The target is a DUF4945 domain-containing protein from Hoylesella saccharolytica.

Target sequence: MLLFTASGCYDRDIIDGKEFNHSLPKIENLTCTMRQDTAVLAWNIPTTIPADIRRPIEIKVQVVENDIYRQILTAPEAKSTLKFKTDATKKYRFIVKLFGHIKPQNRLTGESDRIYSEGVIVAQP

Starting minibinder sequence: VNVEGLKPVAIYAKNDEQTVEDLAFLIQNPTEPKVSRLILDGKPKYVRVYVEGDYIYAILESEKGRRVKYIFRKNAPVDARKILEALKRLQ

Predicted structure:
Amino acid sequence: MLLFTASGCYDRDIIDGKEFNHSLPKIENLTCTMRQDTAVLAWNIPTTIPADIRRPIEIKVQVVENDIYRQILTAPEAKSTLKFKTDATKKYRFIVKLFGHIKPQNRLTGESDRIYSEGVIVAQP
Amino acid sequence: VNVEGLKPVAIYAKNDEQTVEDLAFLIQNPTEPKVSRLILDGKPKYVRVYVEGDYIYAILESEKGRRVKYIFRKNAPVDARKILEALKRLQ
């Protein structure tokens, strides 16, 4: 086995976001409640979304089922809830992030314009 | 940050496009230190992600324990397809 700190020389170009100053704030007031076998997630979009991000943004919810990252669900910016039908024999948690695209004039050449916020985790009750 | 003792969480994705999306989600601005396990071309691969200071560390690891480390600034967009291809090549 070899571990190289220098092995990231190509990948240090990925670090070269020296001009990168974009961010998305965390989703706010995330809750998960159960209605029968349905998990109902609810949240608020923060009011501090930077202007260099294209609108509308999206809410991405990764479903973790018995410690498996099963799928990512998407809600549009206008929605403040999302429902997910659970399997009663399994355990769930949800990782919720804001997702957006950096406006074209603010993108670094050759890099992705896709940006995620830091996430918030909520487990089914 | 000690990511060596963390239990891996499996990523289940039906194709490369979904895997790219999952990796981007997991690496960009991580919520917590984590180890994720993927099956690529029939072999387990691992991605360890953590934050120290202003940097995000993503350590790719093969089944045999060989590693490549990627370092990102917080809030930087991540080219997750490049990461997936690097993970596939890592033996």

Every structure and binding outcome here is a computed prediction, and nothing has been measured.

The first step is K82→I, at a position in the binder's second helix with no lasting target contact. Does this variant bind worse than the starting design? No, it is predicted to be about equivalent, so the starting design remains the parent sequence. Isoleucine finds no steady partner either, which probably explains why losing the charge matters so little.

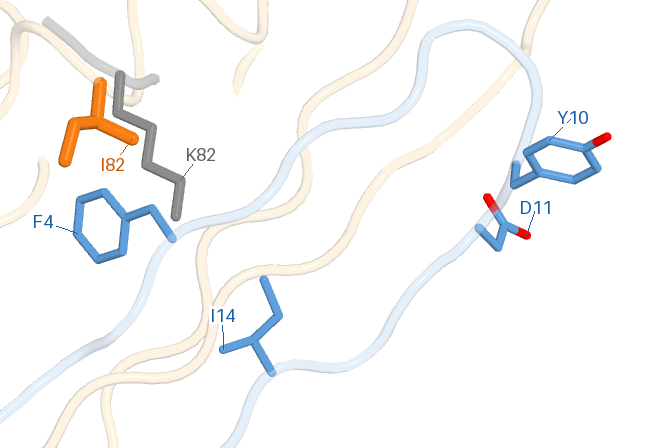
K82→I near target Y10, D11 and I14, with the old side chain in gray, the new one in orange and target residues in blue. Only one of the repeated predictions is pictured each time, with dashes for its possible hydrogen bonds; a bond that most other predictions lack is treated as absent in the text.

Next come L26→A, V68→A, K82→M and I83→S. L26, in the first helix, rests against target Y69, V68 in the fourth strand grazes target D11, and the other two have no regular partner. Where does this variant stand relative to the parent? Far behind in predicted binding, with no reliable bound arrangement. Shrinking several hydrophobic side chains could harm either the interface or the binder's fold, but no single mutation can be blamed.

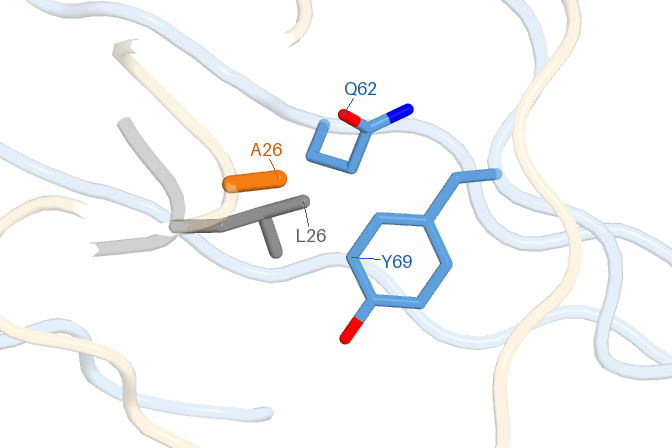
L26→A beside target Q62 and Y69.

In one binder loop, V9 lies against target D67 and Y69, A10 against I68, and Y12 against R70. The backbones of A10 and Y12 also hydrogen-bond to that of Y69. If the parent acquires V9→L, A10→P and Y12→M, plus V68→E near target D11, which way does binding move? Upward, according to the prediction, and this variant becomes the parent sequence.

The loop keeps those contacts, M12 also reaches target I68, and E68 brushes target Y10 and R12. Leucine may fill its space better and proline may stiffen the loop, though this step cannot separate their contributions.

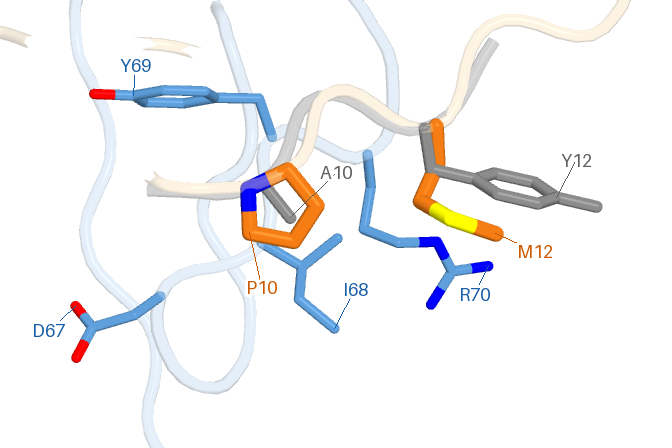
Y12→M and A10→P along target D67, I68, Y69 and R70.

Binder loop residue N29 hydrogen-bonds to target K97 and the backbone of Y116, and sits against S117 and E118. True or false: N29→W would outperform the parent? False, it is predicted to underperform. Tryptophan preserves the position's other contacts but loses the Y116 bond, suggesting that a small amide serves better here than a large ring.

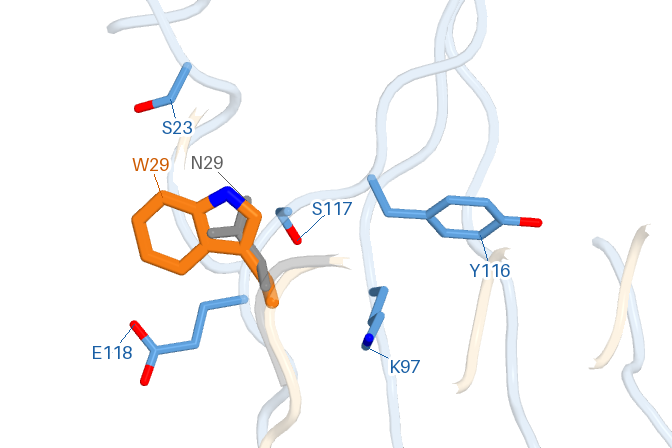
N29→W with target K97, Y116, S117 and E118.

Binder Q28 hydrogen-bonds to target K97, R114 and Y116 and leans on I115 and Y116. In another loop, P77 meets target I102 and S112, while V78 and D79 skim the surface around S112. Would Q28→S, P77→T, V78→N and D79→H together compromise the binder's hold? Yes, the predicted hold weakens.

T77, N78 and H79 meet target R114, S112 and D16, respectively, but S28 loses I115 and the bonds to the R114 and Y116 backbones. Serine may be too short, although the other mutations could share the cost.

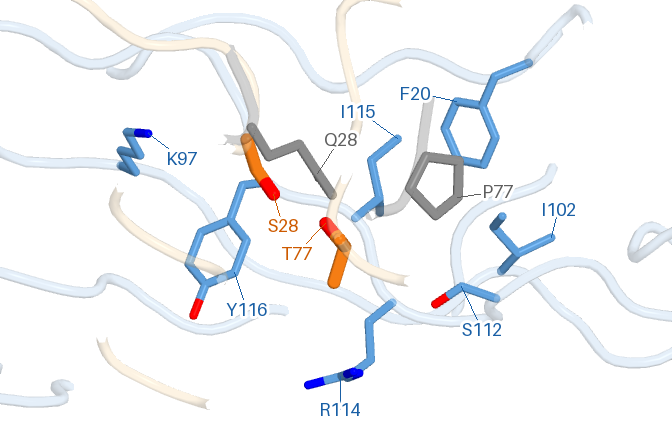
Q28→S and P77→T among target K97, I102, S112, R114, I115 and Y116.

The next step combines A24→I, F25→N, K69→Q and Y70→V. On the first helix, A24 touches target Y116, and F25 nestles among target K60, Q62, I72, I95, K97 and Y116. On the fourth strand, K69 pairs with the backbone of target R12, and Y70 rests on target I14. Is this variant a worse binder than the parent? Yes, far worse by prediction, with no trustworthy placement on the target. Losing the well-surrounded phenylalanine is a plausible cause, but it is not isolated here.

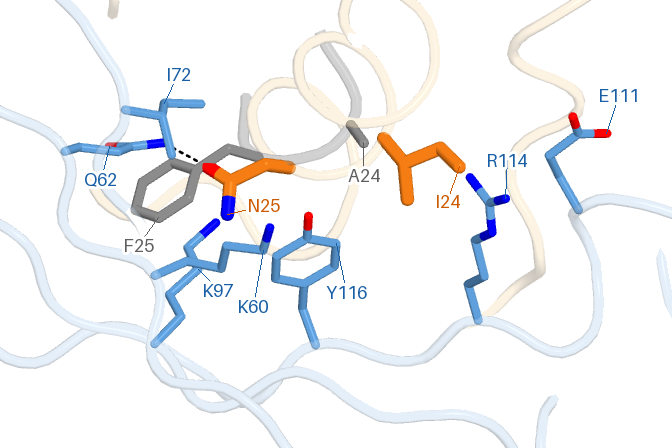
F25→N and A24→I with target K60, Q62, I72, K97 and Y116.

Where does L9→H, which replaces the loop leucine lying against target D67 and Y69, leave the design? Far behind the parent in computed binding. Histidine keeps Y69 but loses D67, and nearby binder M12 loses both its packing and its backbone bond to Y69. A new salt bridge from binder E32 to target R93 does not compensate. The flat, polar ring seems to unsettle the loop.

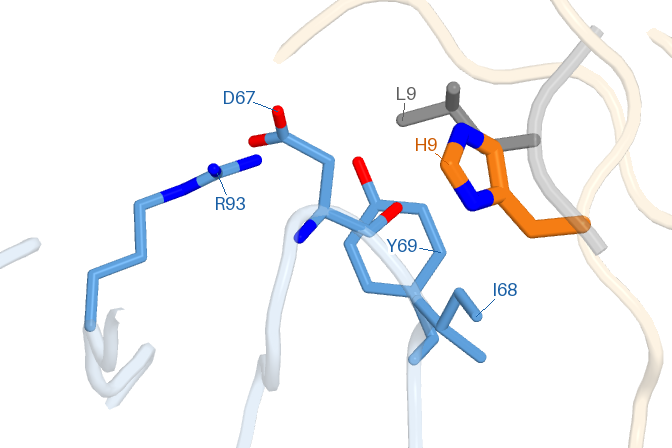
L9→H near target D67, I68, Y69 and R93.

R73, on the binder's fourth strand, only grazes target D16 and K18. Suppose the parent takes on R73→E: which way does binding go? Downward, the prediction says. Glutamate also makes only glancing contact, while binder Q28 loses its bond to target Y116 and M12 leaves target R70. A negative charge near D16 may be unwelcome, but such faint contacts do not settle the cause.

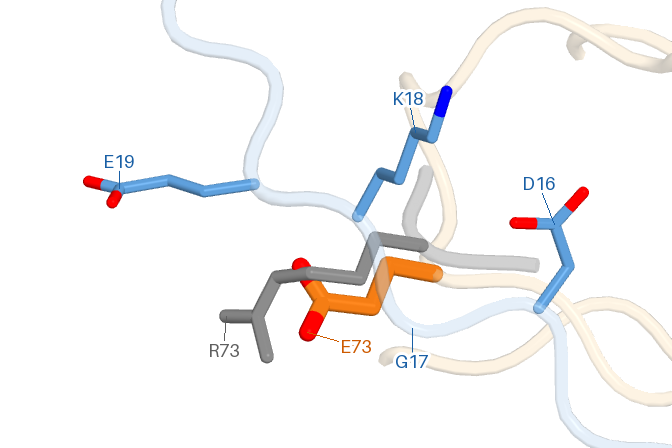
R73→E beside target D16, G17, K18 and E19.

F25→A removes the helix ring that sits among target K60, Q62, I72, I95, K97 and Y116. True or false: this variant would beat the parent? False, it is predicted to do far worse, and no convincing complex forms. Because this mutation comes alone, it points to F25 as an anchor. A methyl group presumably cannot fill the space between the target's isoleucines and the hydrocarbon stems of its lysines.

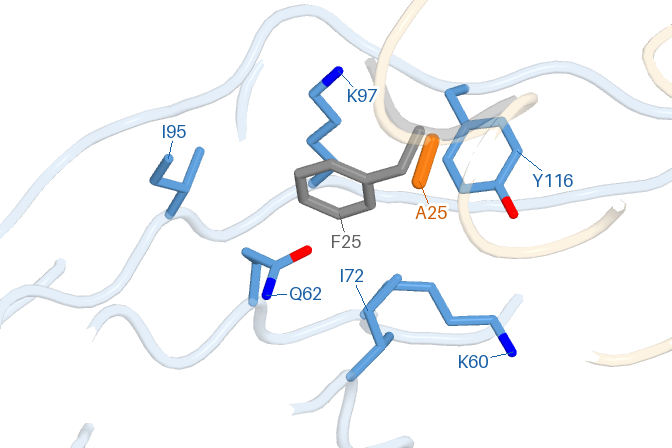
F25→A amid target K60, Q62, I72, I95, K97 and Y116.

On the fourth strand, binder R67 pairs with the backbone of target Y10, and Y70 contacts target I14. In the following loop, K74 brushes target E118 and N75 meets target S23. Would R67→L, Y70→L, K74→E and N75→Y loosen the binder's grip? Yes, the predicted loss is large, and the binding arrangement becomes too uncertain to interpret. Both variants that replace Y70 fare badly, but each carries other mutations.

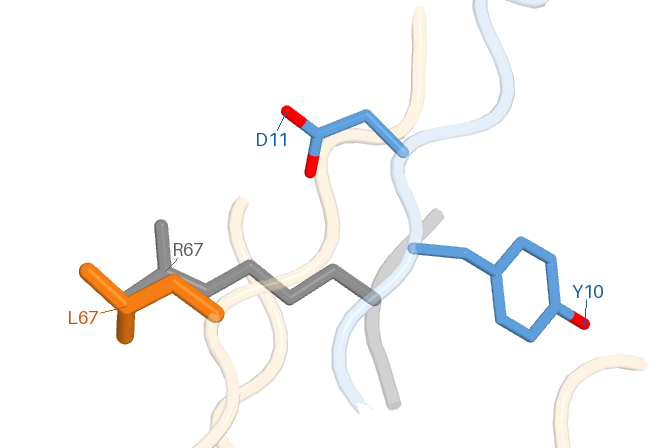
R67→L near target Y10 and D11, with the variant laid onto the earlier design's pose.

Binder P10 presses against target I68 and shares a backbone hydrogen bond with Y69. Does P10→N bind worse than the parent? Yes, it is predicted to be worse. Asparagine keeps the backbone bond but loses I68, and the binder shifts on the target. Proline's nonpolar ring probably suits the isoleucine, and its rigidity may help position the loop.

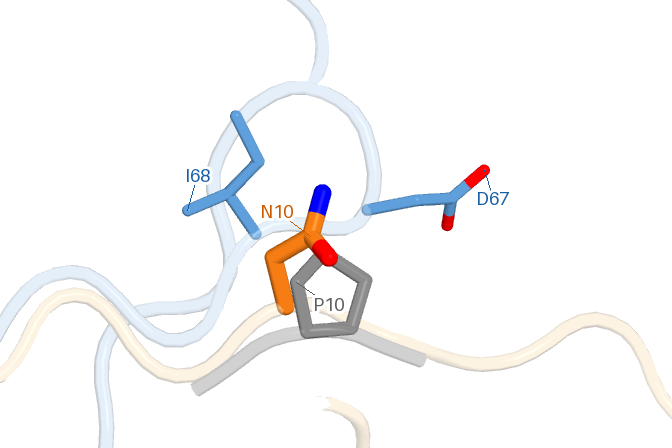
P10→N next to target D67 and I68.

Now consider M12→Y, R67→M, K74→Y and L90→M. M12 lies along target I68, Y69 and R70, R67 pairs with target Y10, K74 skims target E118, and L90, near the binder's end, has no steady partner. How does this variant rank against the parent? Far behind, by prediction.

The binder docks differently, with Y12 just brushing target F20, M67 touching target Y10 without the backbone bond, and Y74 and M90 unengaged. Tyrosine at position 12 fits the original arrangement in the starting design, so it may not explain the move by itself.

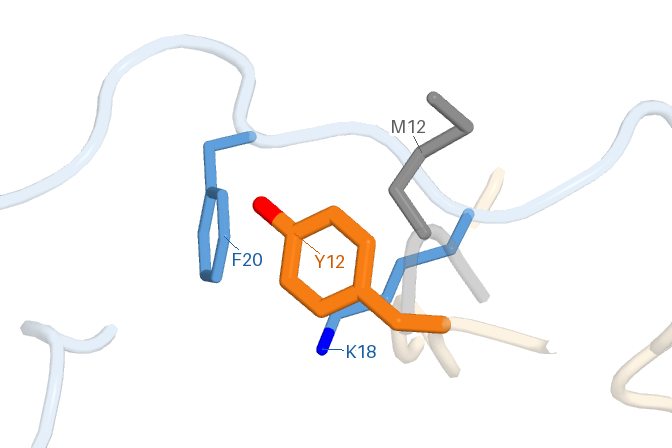
M12→Y near target K18 and F20, with the parent binder laid onto the variant's pose.

Binder loop residue P77 rests on target I102 and S112. If the parent acquires P77→Y, where does binding head? It is expected to fall. Tyrosine retains S112 but loses I102, and binder Q28 gives up its contact with target I115 and its bond to Y116. Compact proline probably fits this spot better than a bulky aromatic ring.

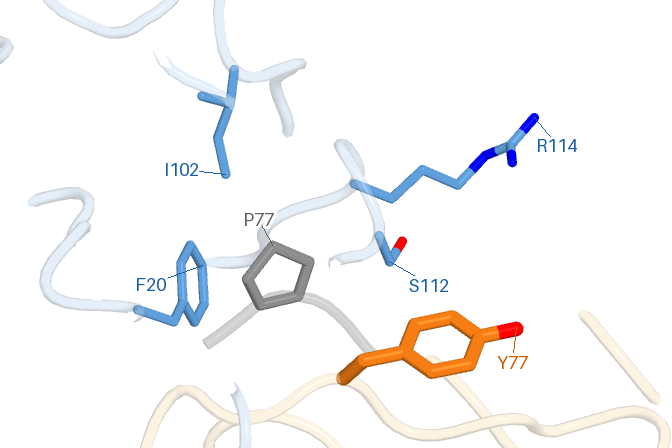
P77→Y with target F20, I102, S112 and R114.

F25→Y adds a hydroxyl to the binder ring surrounded by target I72, I95, K97 and their neighbors. True or false: tyrosine would outperform phenylalanine? False, predicted binding is far worse.

The ring keeps all its partners and even gains a hydrogen bond to the backbone of target I95, but binder M12 slips off target R70 and E21 off target I72. The hydroxyl may crowd the site or be costly to take out of water. An extra hydrogen bond is no guarantee of a better design.

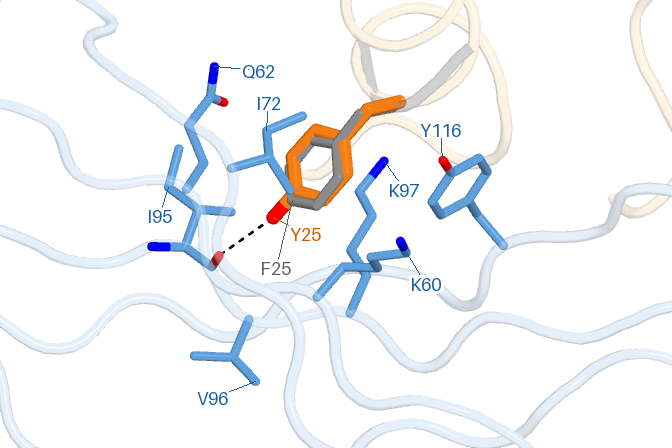
F25→Y among target K60, Q62, I72, I95, K97 and Y116.

Would Q28→R, at the loop glutamine that engages target K97, R114, I115 and Y116, compromise the hold? Yes, the modelled hold is much weaker. Arginine keeps the backbone bond to K97 and still leans on Y116, but it loses I115 and the bonds to the R114 and Y116 backbones, just as serine does. Glutamine's length and neutral amide seem to matter, and a positive charge near target K97 and R114 may add a penalty.

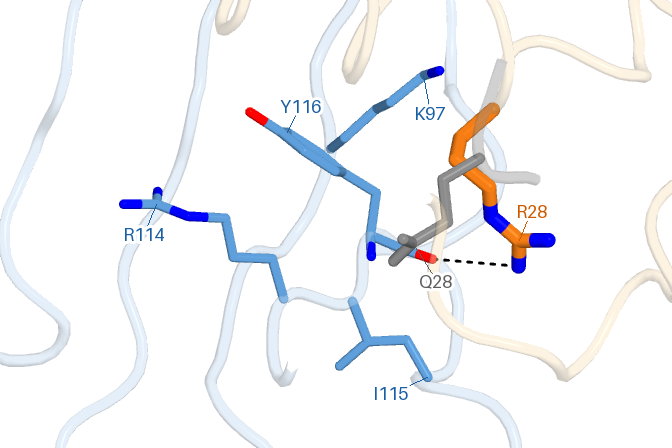
Q28→R beside target K97, R114, I115 and Y116.

In the current parent, L26 on the first helix has no persistent target contact. Is L26→Q worse at binding? No, it is predicted to be better, and it joins the parent sequence. Glutamine settles against target Y69. Its longer, polar side chain may reach the ring more easily while tolerating nearby water.

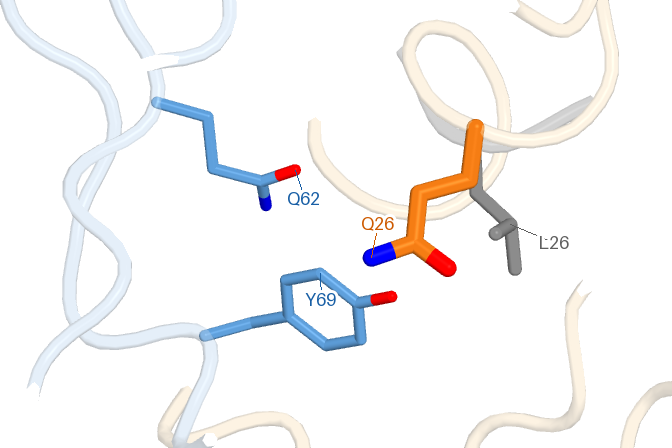
L26→Q with target Q62 and Y69.

L9→V restores the starting residue where the binder's leucine meets target D67 and Y69. Where does this variant stand? Far behind the parent in predicted binding. Valine keeps Y69 but loses D67, and new hydrogen bonds from binder Q26 to target Q62 and from binder K34 to target Y69 do not rescue it. Taken with the histidine result, this suggests that leucine's reach and shape matter as well as its hydrophobicity.

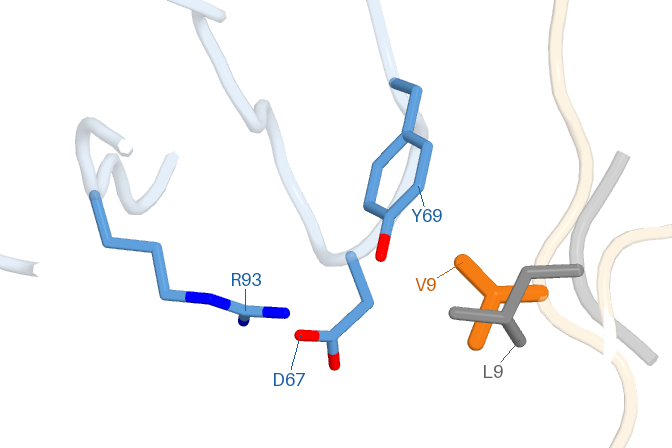
L9→V near target D67, Y69 and R93.

D22, on the binder's first helix, makes only faint contact with target Q62 and I72. If the parent acquires D22→H, which way does binding move? Upward, by prediction, and the mutation is kept. Histidine hydrogen-bonds to target Q62 and lies against Y69, Q71 and I72. Elsewhere, binder A24 meets target Y116 and E68 meets target R12. A ring that can both pack and hydrogen-bond probably suits this partly nonpolar patch better than a short carboxylate.

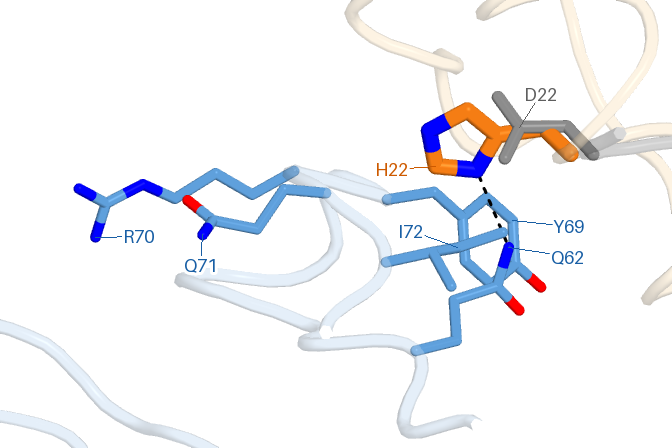
D22→H among target Q62, Y69, Q71 and I72.

That variant is the best design overall. It carries V9→L, A10→P, Y12→M, D22→H, L26→Q and V68→E, has a confidently modelled interface, and is predicted to bind far better than the starting design.

Final sequence: VNVEGLKPLPIMAKNDEQTVEHLAFQIQNPTEPKVSRLILDGKPKYVRVYVEGDYIYAILESEKGRREKYIFRKNAPVDARKILEALKRLQ

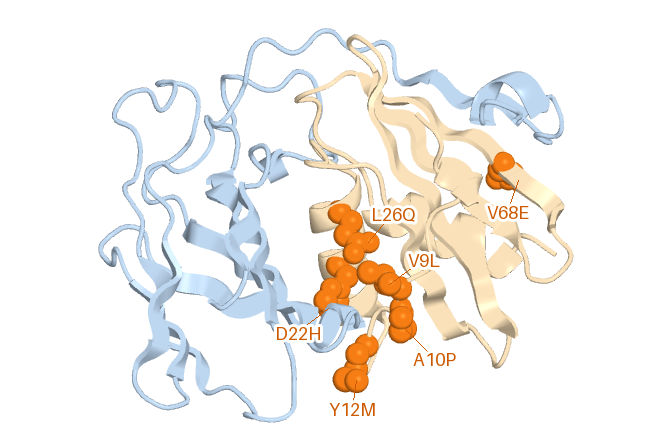
The whole final complex, with the target in pale blue, the binder in pale orange and the side chains that differ from the start as orange spheres.

For this target, the predictions favor a helix anchored by phenylalanine at binder position 25, among target I72, I95, K97 and Y116. Histidine at 22 and glutamine at 26 extend the helix's contact to target Y69, while E21 forms a salt bridge with target K60. Just beyond the helix, the neutral amides of Q28 and N29 are favored along target I115 to E118.

In the loop facing target D67 to R70, they favor leucine at 9 and proline at 10, accompanied by a methionine at 12 that is never tested alone. Another proline, at 77, suits target I102 and S112. Binder K69 and I71 pair their backbones with the target strand from R12 to D16, and Y70 covers target I14, though individual side-chain preferences there remain unresolved.

The predictions argue against shrinking F25 or giving it a hydroxyl, and against valine or histidine at 9, asparagine at 10, arginine at 28, glutamate at 73 and large aromatic rings at 29 or 77.